# Reading a nanobody interface on a lipocalin-like protein

The starting design is a nanobody that meets its target, a lipocalin-like domain-containing protein from Chitinophaga, mainly through CDR1 and CDR3.

Target: MKQLVVRTFVTCILLAVTKFSYGFNSADTAFKRLITKEWKLSSYEEKGKKFPPAPQHKEDKMIFYQNNEVKSTDGGKVEYGIWKYDADKKTLTVIDNDSLEETVLKVVKLDEAGCILEYQDPQGGILKMYMLPGKVSSLENK

Starting nanobody: QVQLVESGGGLVQAEGSLRLSCLVSGDFFSFGTVGWYRQAPGKQREFVARINSEGNIYYADSVRGRFTISKDNSKKTLYLQMGSLQPEDTAVYYCRLKLLFSYWGQGTQVTVSS

Predicted structure:
Amino acid sequence: MKQLVVRTFVTCILLAVTKFSYGFNSADTAFKRLITKEWKLSSYEEKGKKFPPAPQHKEDKMIFYQNNEVKSTDGGKVEYGIWKYDADKKTLTVIDNDSLEETVLKVVKLDEAGCILEYQDPQGGILKMYMLPGKVSSLENK
Amino acid sequence: QVQLVESGGGLVQAEGSLRLSCLVSGDFFSFGTVGWYRQAPGKQREFVARINSEGNIYYADSVRGRFTISKDNSKKTLYLQMGSLQPEDTAVYYCRLKLLFSYWGQGTQVTVSS
Repeated sequence: MKQLVVRTFVTCILLAVTKFSYGFNSADTAFKRLITKEWKLSSYEEKGKKFPPAPQHKEDKMIFYQNNEVKSTDGGKVEYGIWKYDADKKTLTVIDNDSLEETVLKVVKLDEAGCILEYQDPQGGILKMYMLPGKVSSLENK
Repeated sequence: QVQLVESGGGLVQAEGSLRLSCLVSGDFFSFGTVGWYRQAPGKQREFVARINSEGNIYYADSVRGRFTISKDNSKKTLYLQMGSLQPEDTAVYYCRLKLLFSYWGQGTQVTVSS
């Protein structure tokens, strides 16, 4: 009787501890798993109207890595940076390696099929960026 | 859809002044960081100055105190007031709009003679 109660109590404590640890990292881990792939620029949206990228940017893409590095192809030029995610604010920050310039974006949607990022200017204007997955298999191998 | 056109370059004597302008067409001007870069012959393109969408300004050490960056959101125009120009400031000056991706102008030549 006493030994069985002790075993049950220990099992409940261990499960609670593991769930708390997993819970602390689950939003960051889920975001990291989903964002770490190649993303191709698809379209923009402003004031409810979608439009394509400019012709020189039709092949623009970003690759987010598990080590928090990001590589962009930007009008045919390769640039490097780092990324971070704030799960409380749902913001993605990309920092350019050369200038240390930060770009802060709201994550509107991220799943296996797509990514929608959002800029807001100081006057409350909204610009959305729509991205589609590119090369899924190569990033999953790390 | 987004185009950047620099103007105001030219030949100027050392210790002279010059004002560059960059007109940005399209809807992105207020959302991104706008800035100036330059490339001298045989050198890598280097950062000069930028203003982010919140109005925060940053200068390269080599130009701080001599150059002033500003923008006019209603005209979608970025400016660079260059003072105390030296021969080492000779370069093609490029306007940049940065969101996640960069939009570059074609550049304007600045030549500072001794």

Numbering runs sequentially along each chain, without an antibody scheme. Every structure here is a model, and every effect on binding is a computed estimate that no experiment has checked.

The binder's CDR3 sets L100 and F101 among hydrophobic target side chains, including M62 and M129, while its R96 and K98 pair with target glutamates. In CDR1, F31 lies against the target around Y119 and D121. Each step is compared with the working design, the best so far.

## CDR1, CDR2 and the hydrophobic contacts of CDR3

Step 1. Binder S30 hydrogen-bonds to target D121, R50 to the backbone of target S99, and S53 grazes target P122. Binder L100 nestles among target M62, V94, T103, L105 and M129 and makes a backbone hydrogen bond to Y119. What happens with S30Y, R50Y, S53Y and L100M together?

Prediction: The variant ranks far lower. All three hydrogen bonds disappear, and of the new tyrosines only Y50 packs appreciably, against target E101. Lost polar contacts may explain the drop, but no single substitution can be blamed.

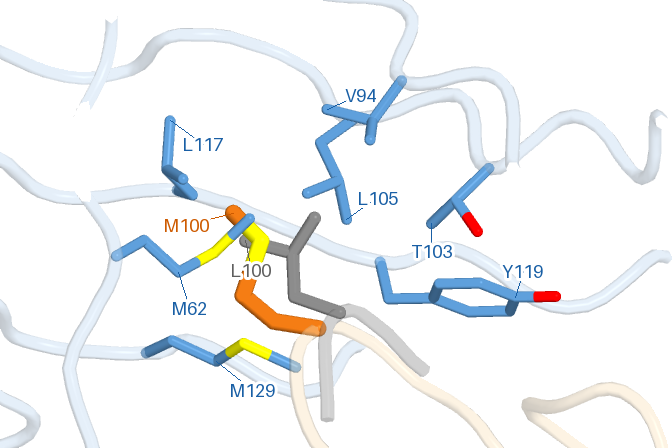
L100M near target M62, L105, Y119 and M129, with the old side chain gray, the new one orange and target residues blue. In every panel, a dashed line is a polar contact in that particular model; the text counts only contacts that most of the models share.

Step 2. Binder N52, in CDR2, has no steady contact with the target. What does N52R do?

Prediction: The predicted effect is negative. The arginine reaches target E102 but forms no salt bridge, so it may bring bulk without a compensating charge pair.

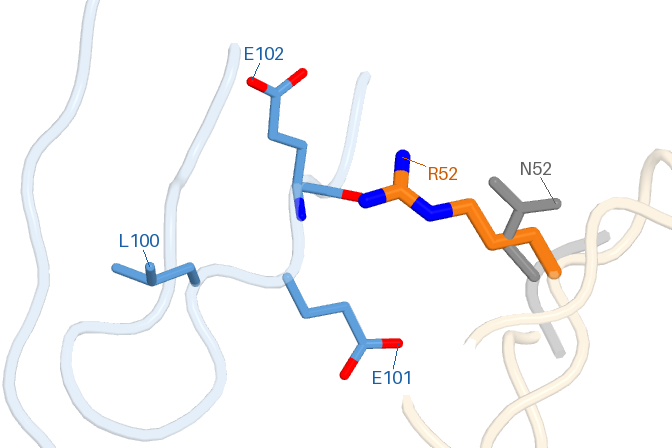
N52R beside target L100, E101 and E102.

Step 3. Binder T33, in CDR1, only brushes target E101. How does T33N fare?

Prediction: It is expected to be a weaker binder. N33 packs against E101 without hydrogen bonding, and binder F28 loses target F51. An amide without a partner may be a poor trade in this setting.

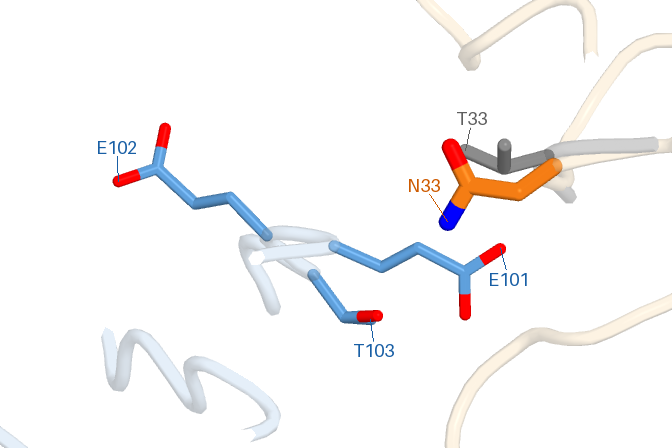
T33N beside target E101, E102 and T103.

Step 4. Binder L100 sits in the hydrophobic pocket around target M62, L105 and M129. What follows from L100F?

Prediction: The substitution is predicted to be deleterious. The ring reaches target F64, L117 and M131 but gives up V94, T103 and the backbone bond to Y119. The larger side chain probably seats the loop differently.

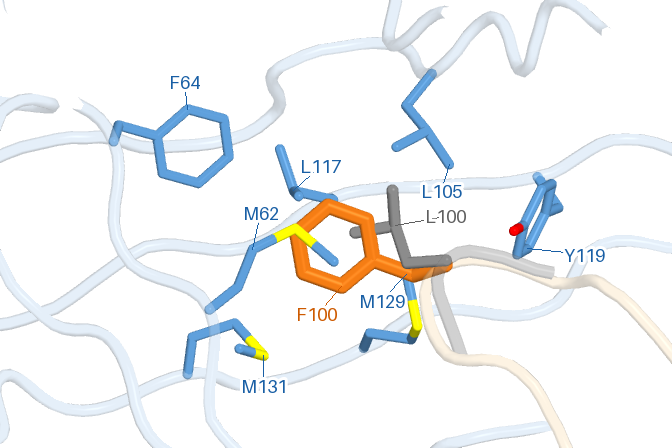
L100F among target M62, F64, L105, L117, M129 and M131.

Step 5. And L100I, which puts an isomer of leucine into that same pocket?

Prediction: This variant ranks lower. Isoleucine keeps the Y119 bond and most of the packing, but loses target T103. With both a larger and an equally sized residue falling short, the pocket seems sensitive to shape.

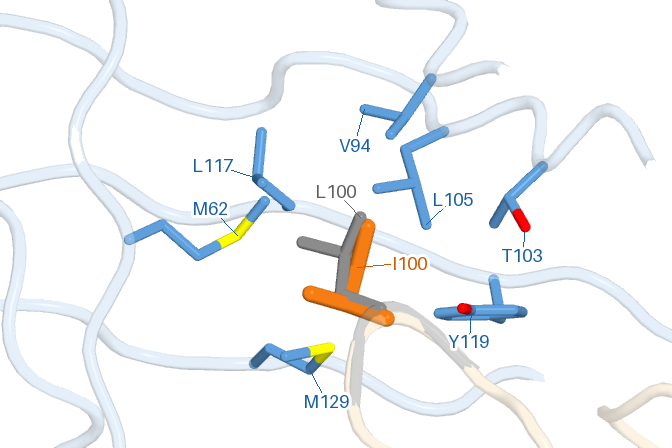
L100I among target M62, V94, T103, L105 and M129.

Step 6. Binder E54 has no steady contact, R96 pairs with target E79 and E101, L100 fills its pocket, and F101 lies against target L41, M62, D74 and their neighbors. What comes of combining E54D, R96F, L100K and F101V?

Prediction: The predicted effect is strongly negative, and the model cannot place the binder reliably. Removing salt bridges, putting a charge into a hydrophobic pocket and shrinking an aromatic residue could each contribute.

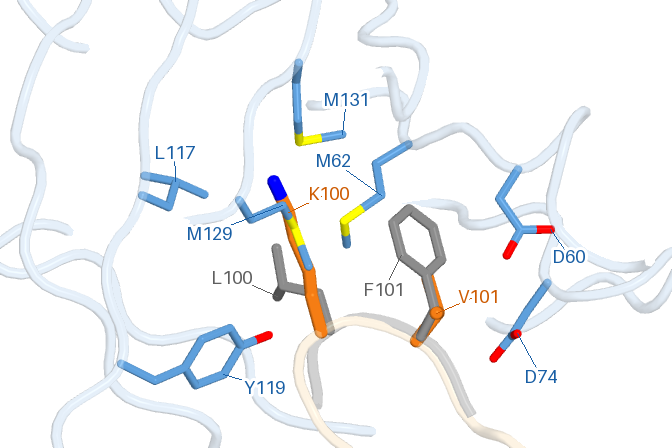
L100K and F101V, with the variant laid onto the earlier design's pose, near target M62, D74, Y119 and M129.

## Across the three loops

Step 7. Binder F31 covers target Y119 to D121 and G125 to L127. T33 brushes target E101, G55 makes no steady contact, and Y103 hydrogen-bonds to target Y44 and rests on H57. What do F31A, T33N, G55D and Y103E do together?

Prediction: The combination is expected to be a stronger binder, and it becomes the working design with all four substitutions. The backbone of A31 hydrogen-bonds to target Y119 and D121, N33 to the backbone of target E102, and E103 to target H57. D55 makes no steady contact.

Removing the ring may let CDR1 settle closer, though the credit cannot be divided. T33N ranked lower alone, so its value may depend on its neighbors.

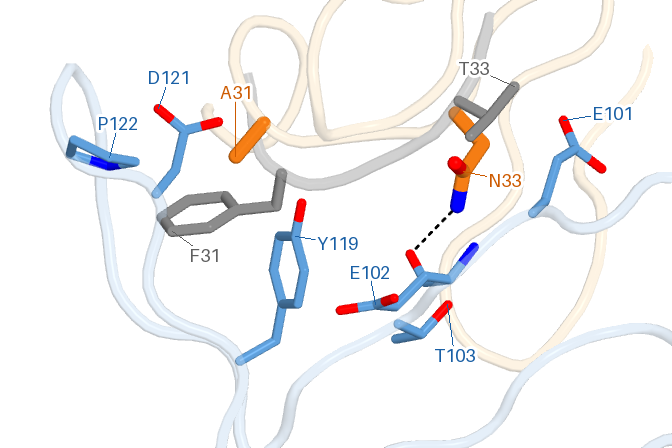
F31A and T33N, with the old binder laid onto the new pose, near target E101, E102, Y119 and D121.

Step 8. Binder R50 lies against target S99 and E101 and hydrogen-bonds to the S99 backbone. What is the effect of R50G?

Prediction: It is predicted to be beneficial, and G50 is carried forward. The glycine hardly meets the target, but its neighbors gain contacts: binder N33 hydrogen-bonds to target T103, N52 to the backbone of target E102, and framework F47 packs against target S99. The long arginine may have been holding these surfaces apart.

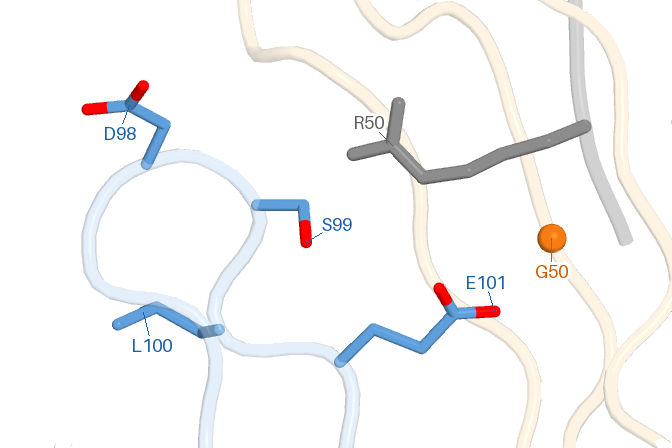
R50G near target D98, S99, L100 and E101.

Step 9. Binder N33 now touches target E101 and hydrogen-bonds to T103 and the E102 backbone. How does N33S compare?

Prediction: It is expected to be a much weaker binder. Serine keeps the E101 and E102 contacts but loses T103, and several CDR2 contacts fall away. In this arrangement, the longer amide seems better able to bridge the site.

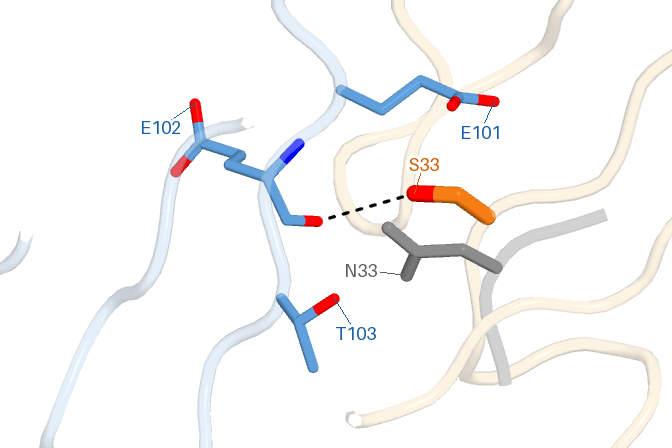
N33S beside target E101, E102 and T103.

## The polar side of CDR3

Step 10. Binder E103 hydrogen-bonds to target Q56 and H57, on a helix. What happens when E103Q keeps the shape and removes the charge?

Prediction: The design ranks far lower. Q103 loses both bonds and only skims target Y44. A carboxylate is a stronger hydrogen-bond acceptor than an amide, which may be why glutamate suits this spot.

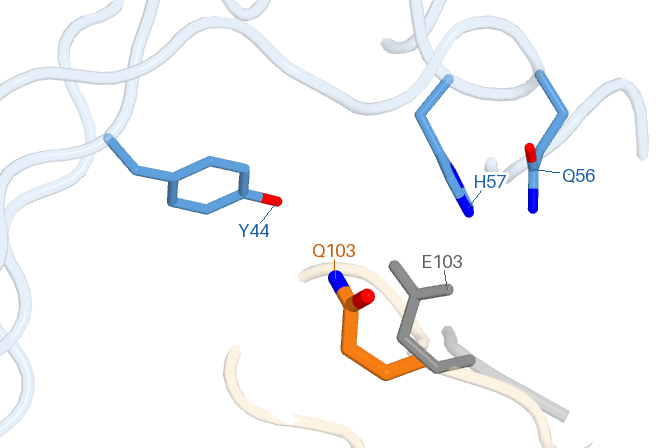
E103Q near target Y44, Q56 and H57.

Step 11. Binder R96 forms a salt bridge with target E101. What does R96S bring?

Prediction: The predicted effect is strongly negative. Serine makes only glancing contact with E101, and CDR2 contacts are lost too. This acidic patch appears to need a long, positively charged partner.

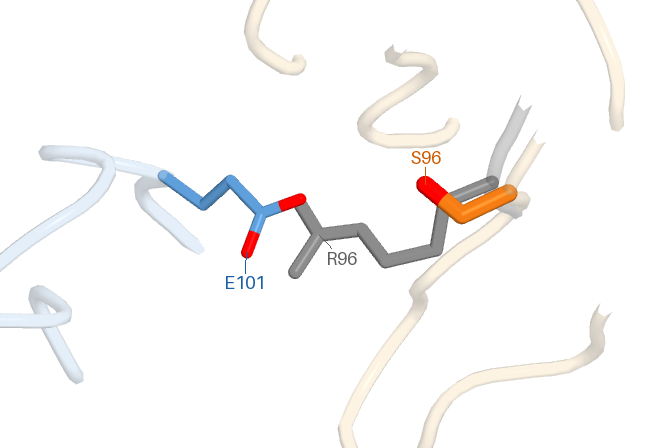
R96S beside target E101.

Step 12. Nearby, binder K98 forms a salt bridge with target E79. How does K98Y fare?

Prediction: It is predicted to be highly deleterious. The tyrosine packs against target E101, and the E79 bridge is gone. Aromatic packing is apparently a poor replacement for that charge pair.

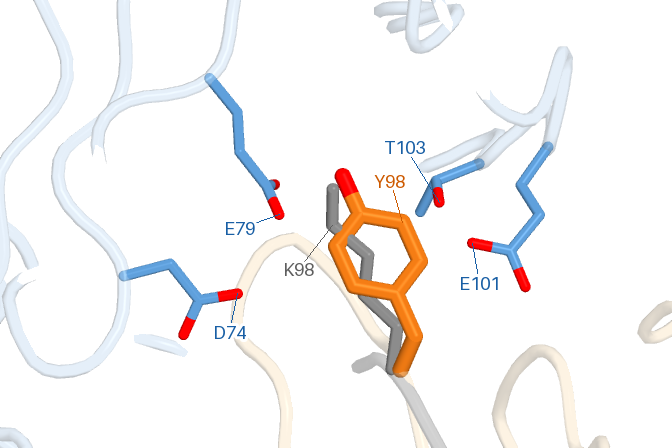
K98Y near target D74, E79, E101 and T103.

## CDR2 and CDR1 against the target's strands

Step 13. Binder S53 grazes target V104, and Y58 rests on target L100 and E101. Binder K98 pairs with target E79, while F101 touches target L41, H57, D60 to M62 and D74. What results from S53F, Y58M, K98Q and F101H together?

Prediction: The variant ranks far lower, and its position on the target is uncertain. Losing the lysine's charge fits the previous step, and histidine is more polar than phenylalanine, but the separate effects are unknown.

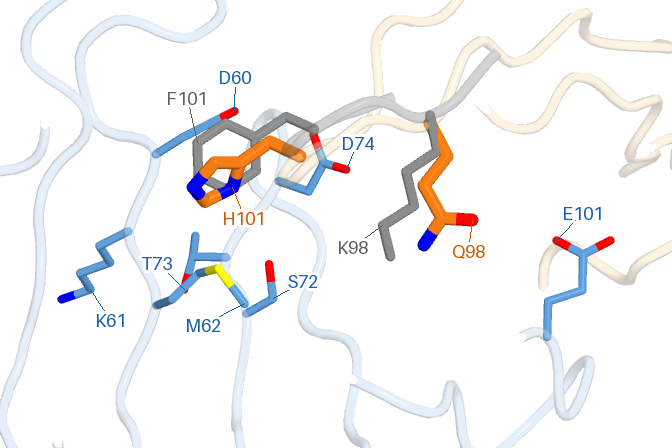
F101H and K98Q near target D60, K61, M62, D74 and E101.

Step 14. Binder G32 makes only faint contact with target Y119. What does G32V do there?

Prediction: A much weaker binder is expected. Valine packs against Y119, but binder L99 loses its backbone bond to that residue, and binder N52 and E54 lose their contacts. The loop may need glycine's small size or its backbone freedom.

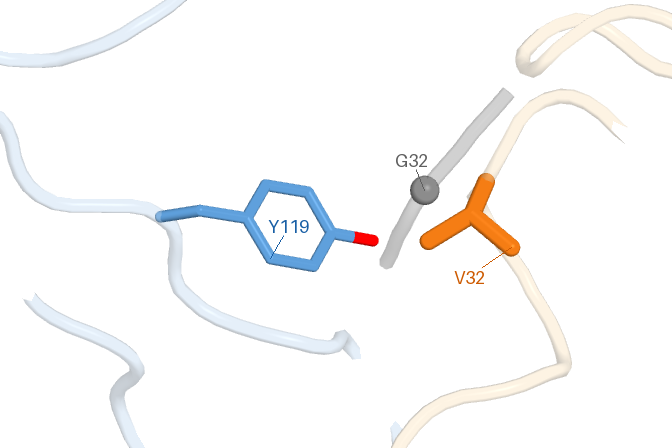
G32V beside target Y119.

Step 15. Next door, binder A31 packs against target Y119 and D121. What about A31V?

Prediction: The predicted effect is positive, and V31 joins the working design. Valine keeps both partners, while binder F28 gains a backbone bond to target D121 and packing against G124 and G125. A modest increase in bulk may position CDR1 better. The L99 bond to Y119 is lost here too, so that loss alone is unlikely to explain step 14.

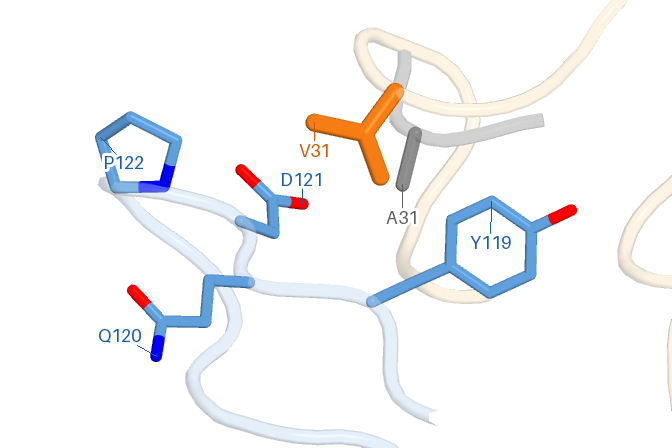
A31V beside target Y119, Q120, D121 and P122.

Step 16. Binder Y58 covers target L100 and E101 and hydrogen-bonds to the E102 backbone. What is the effect of Y58N?

Prediction: The substitution is predicted to be strongly deleterious. Asparagine bonds to the backbone of target S99 but loses all of those contacts, and binder N33 and N52 lose hydrogen bonds nearby. The ring probably supports this polar network.

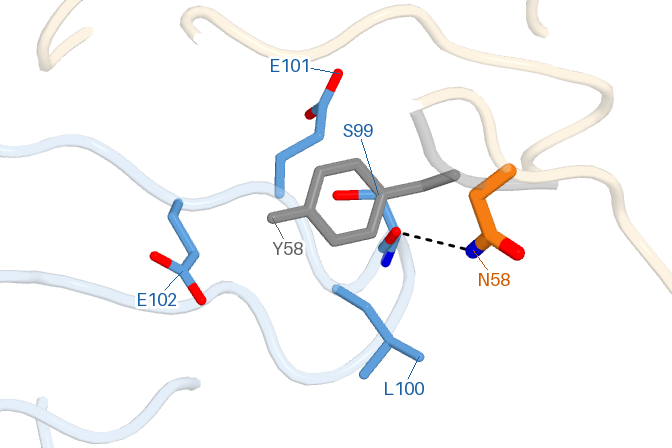
Y58N near target S99, L100, E101 and E102.

## The whole interface

The best design comes from step 15 and carries F31V, T33N, R50G, G55D and Y103E relative to the start. It ranks far higher than the starting nanobody, and its interface is modelled with confidence.

Final nanobody: QVQLVESGGGLVQAEGSLRLSCLVSGDFFSVGNVGWYRQAPGKQREFVAGINSEDNIYYADSVRGRFTISKDNSKKTLYLQMGSLQPEDTAVYYCRLKLLFSEWGQGTQVTVSS

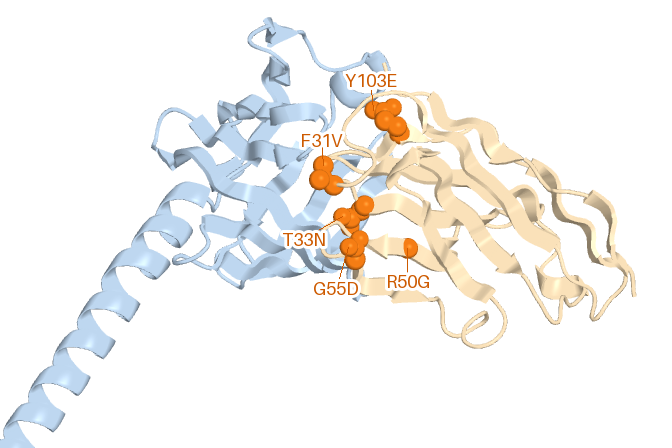
The final complex, with the target pale blue, the binder pale orange and the side chains that differ from the start as orange spheres.

So what does this target want? The predictions favor a hydrophobic CDR3 tip flanked by charges. Leucine at binder position 100 suits the pocket around target M62, L105 and M129 better than phenylalanine or isoleucine. F101 packs extensively beside it, although it was never changed alone. Binder R96 and K98 supply positive partners for target E101 and E79, and E103 offers a carboxylate to target Q56 and H57.

Along target S99 to T103, the models favor N33 for hydrogen bonding, Y58 for aromatic packing and glycine at 50 to leave room. Near target Y119 and D121, they favor valine at 31 and glycine at 32, with F28 packing alongside. D55 has no demonstrated role.

The changes to avoid, by these predictions, are removing the CDR3 charges, shortening N33 or Y58 in the final arrangement, and adding bulk at 32. Arginine at 52 also fared poorly in the starting design. A new contact is not enough in itself, because a side chain also affects how well its neighbors reach the target.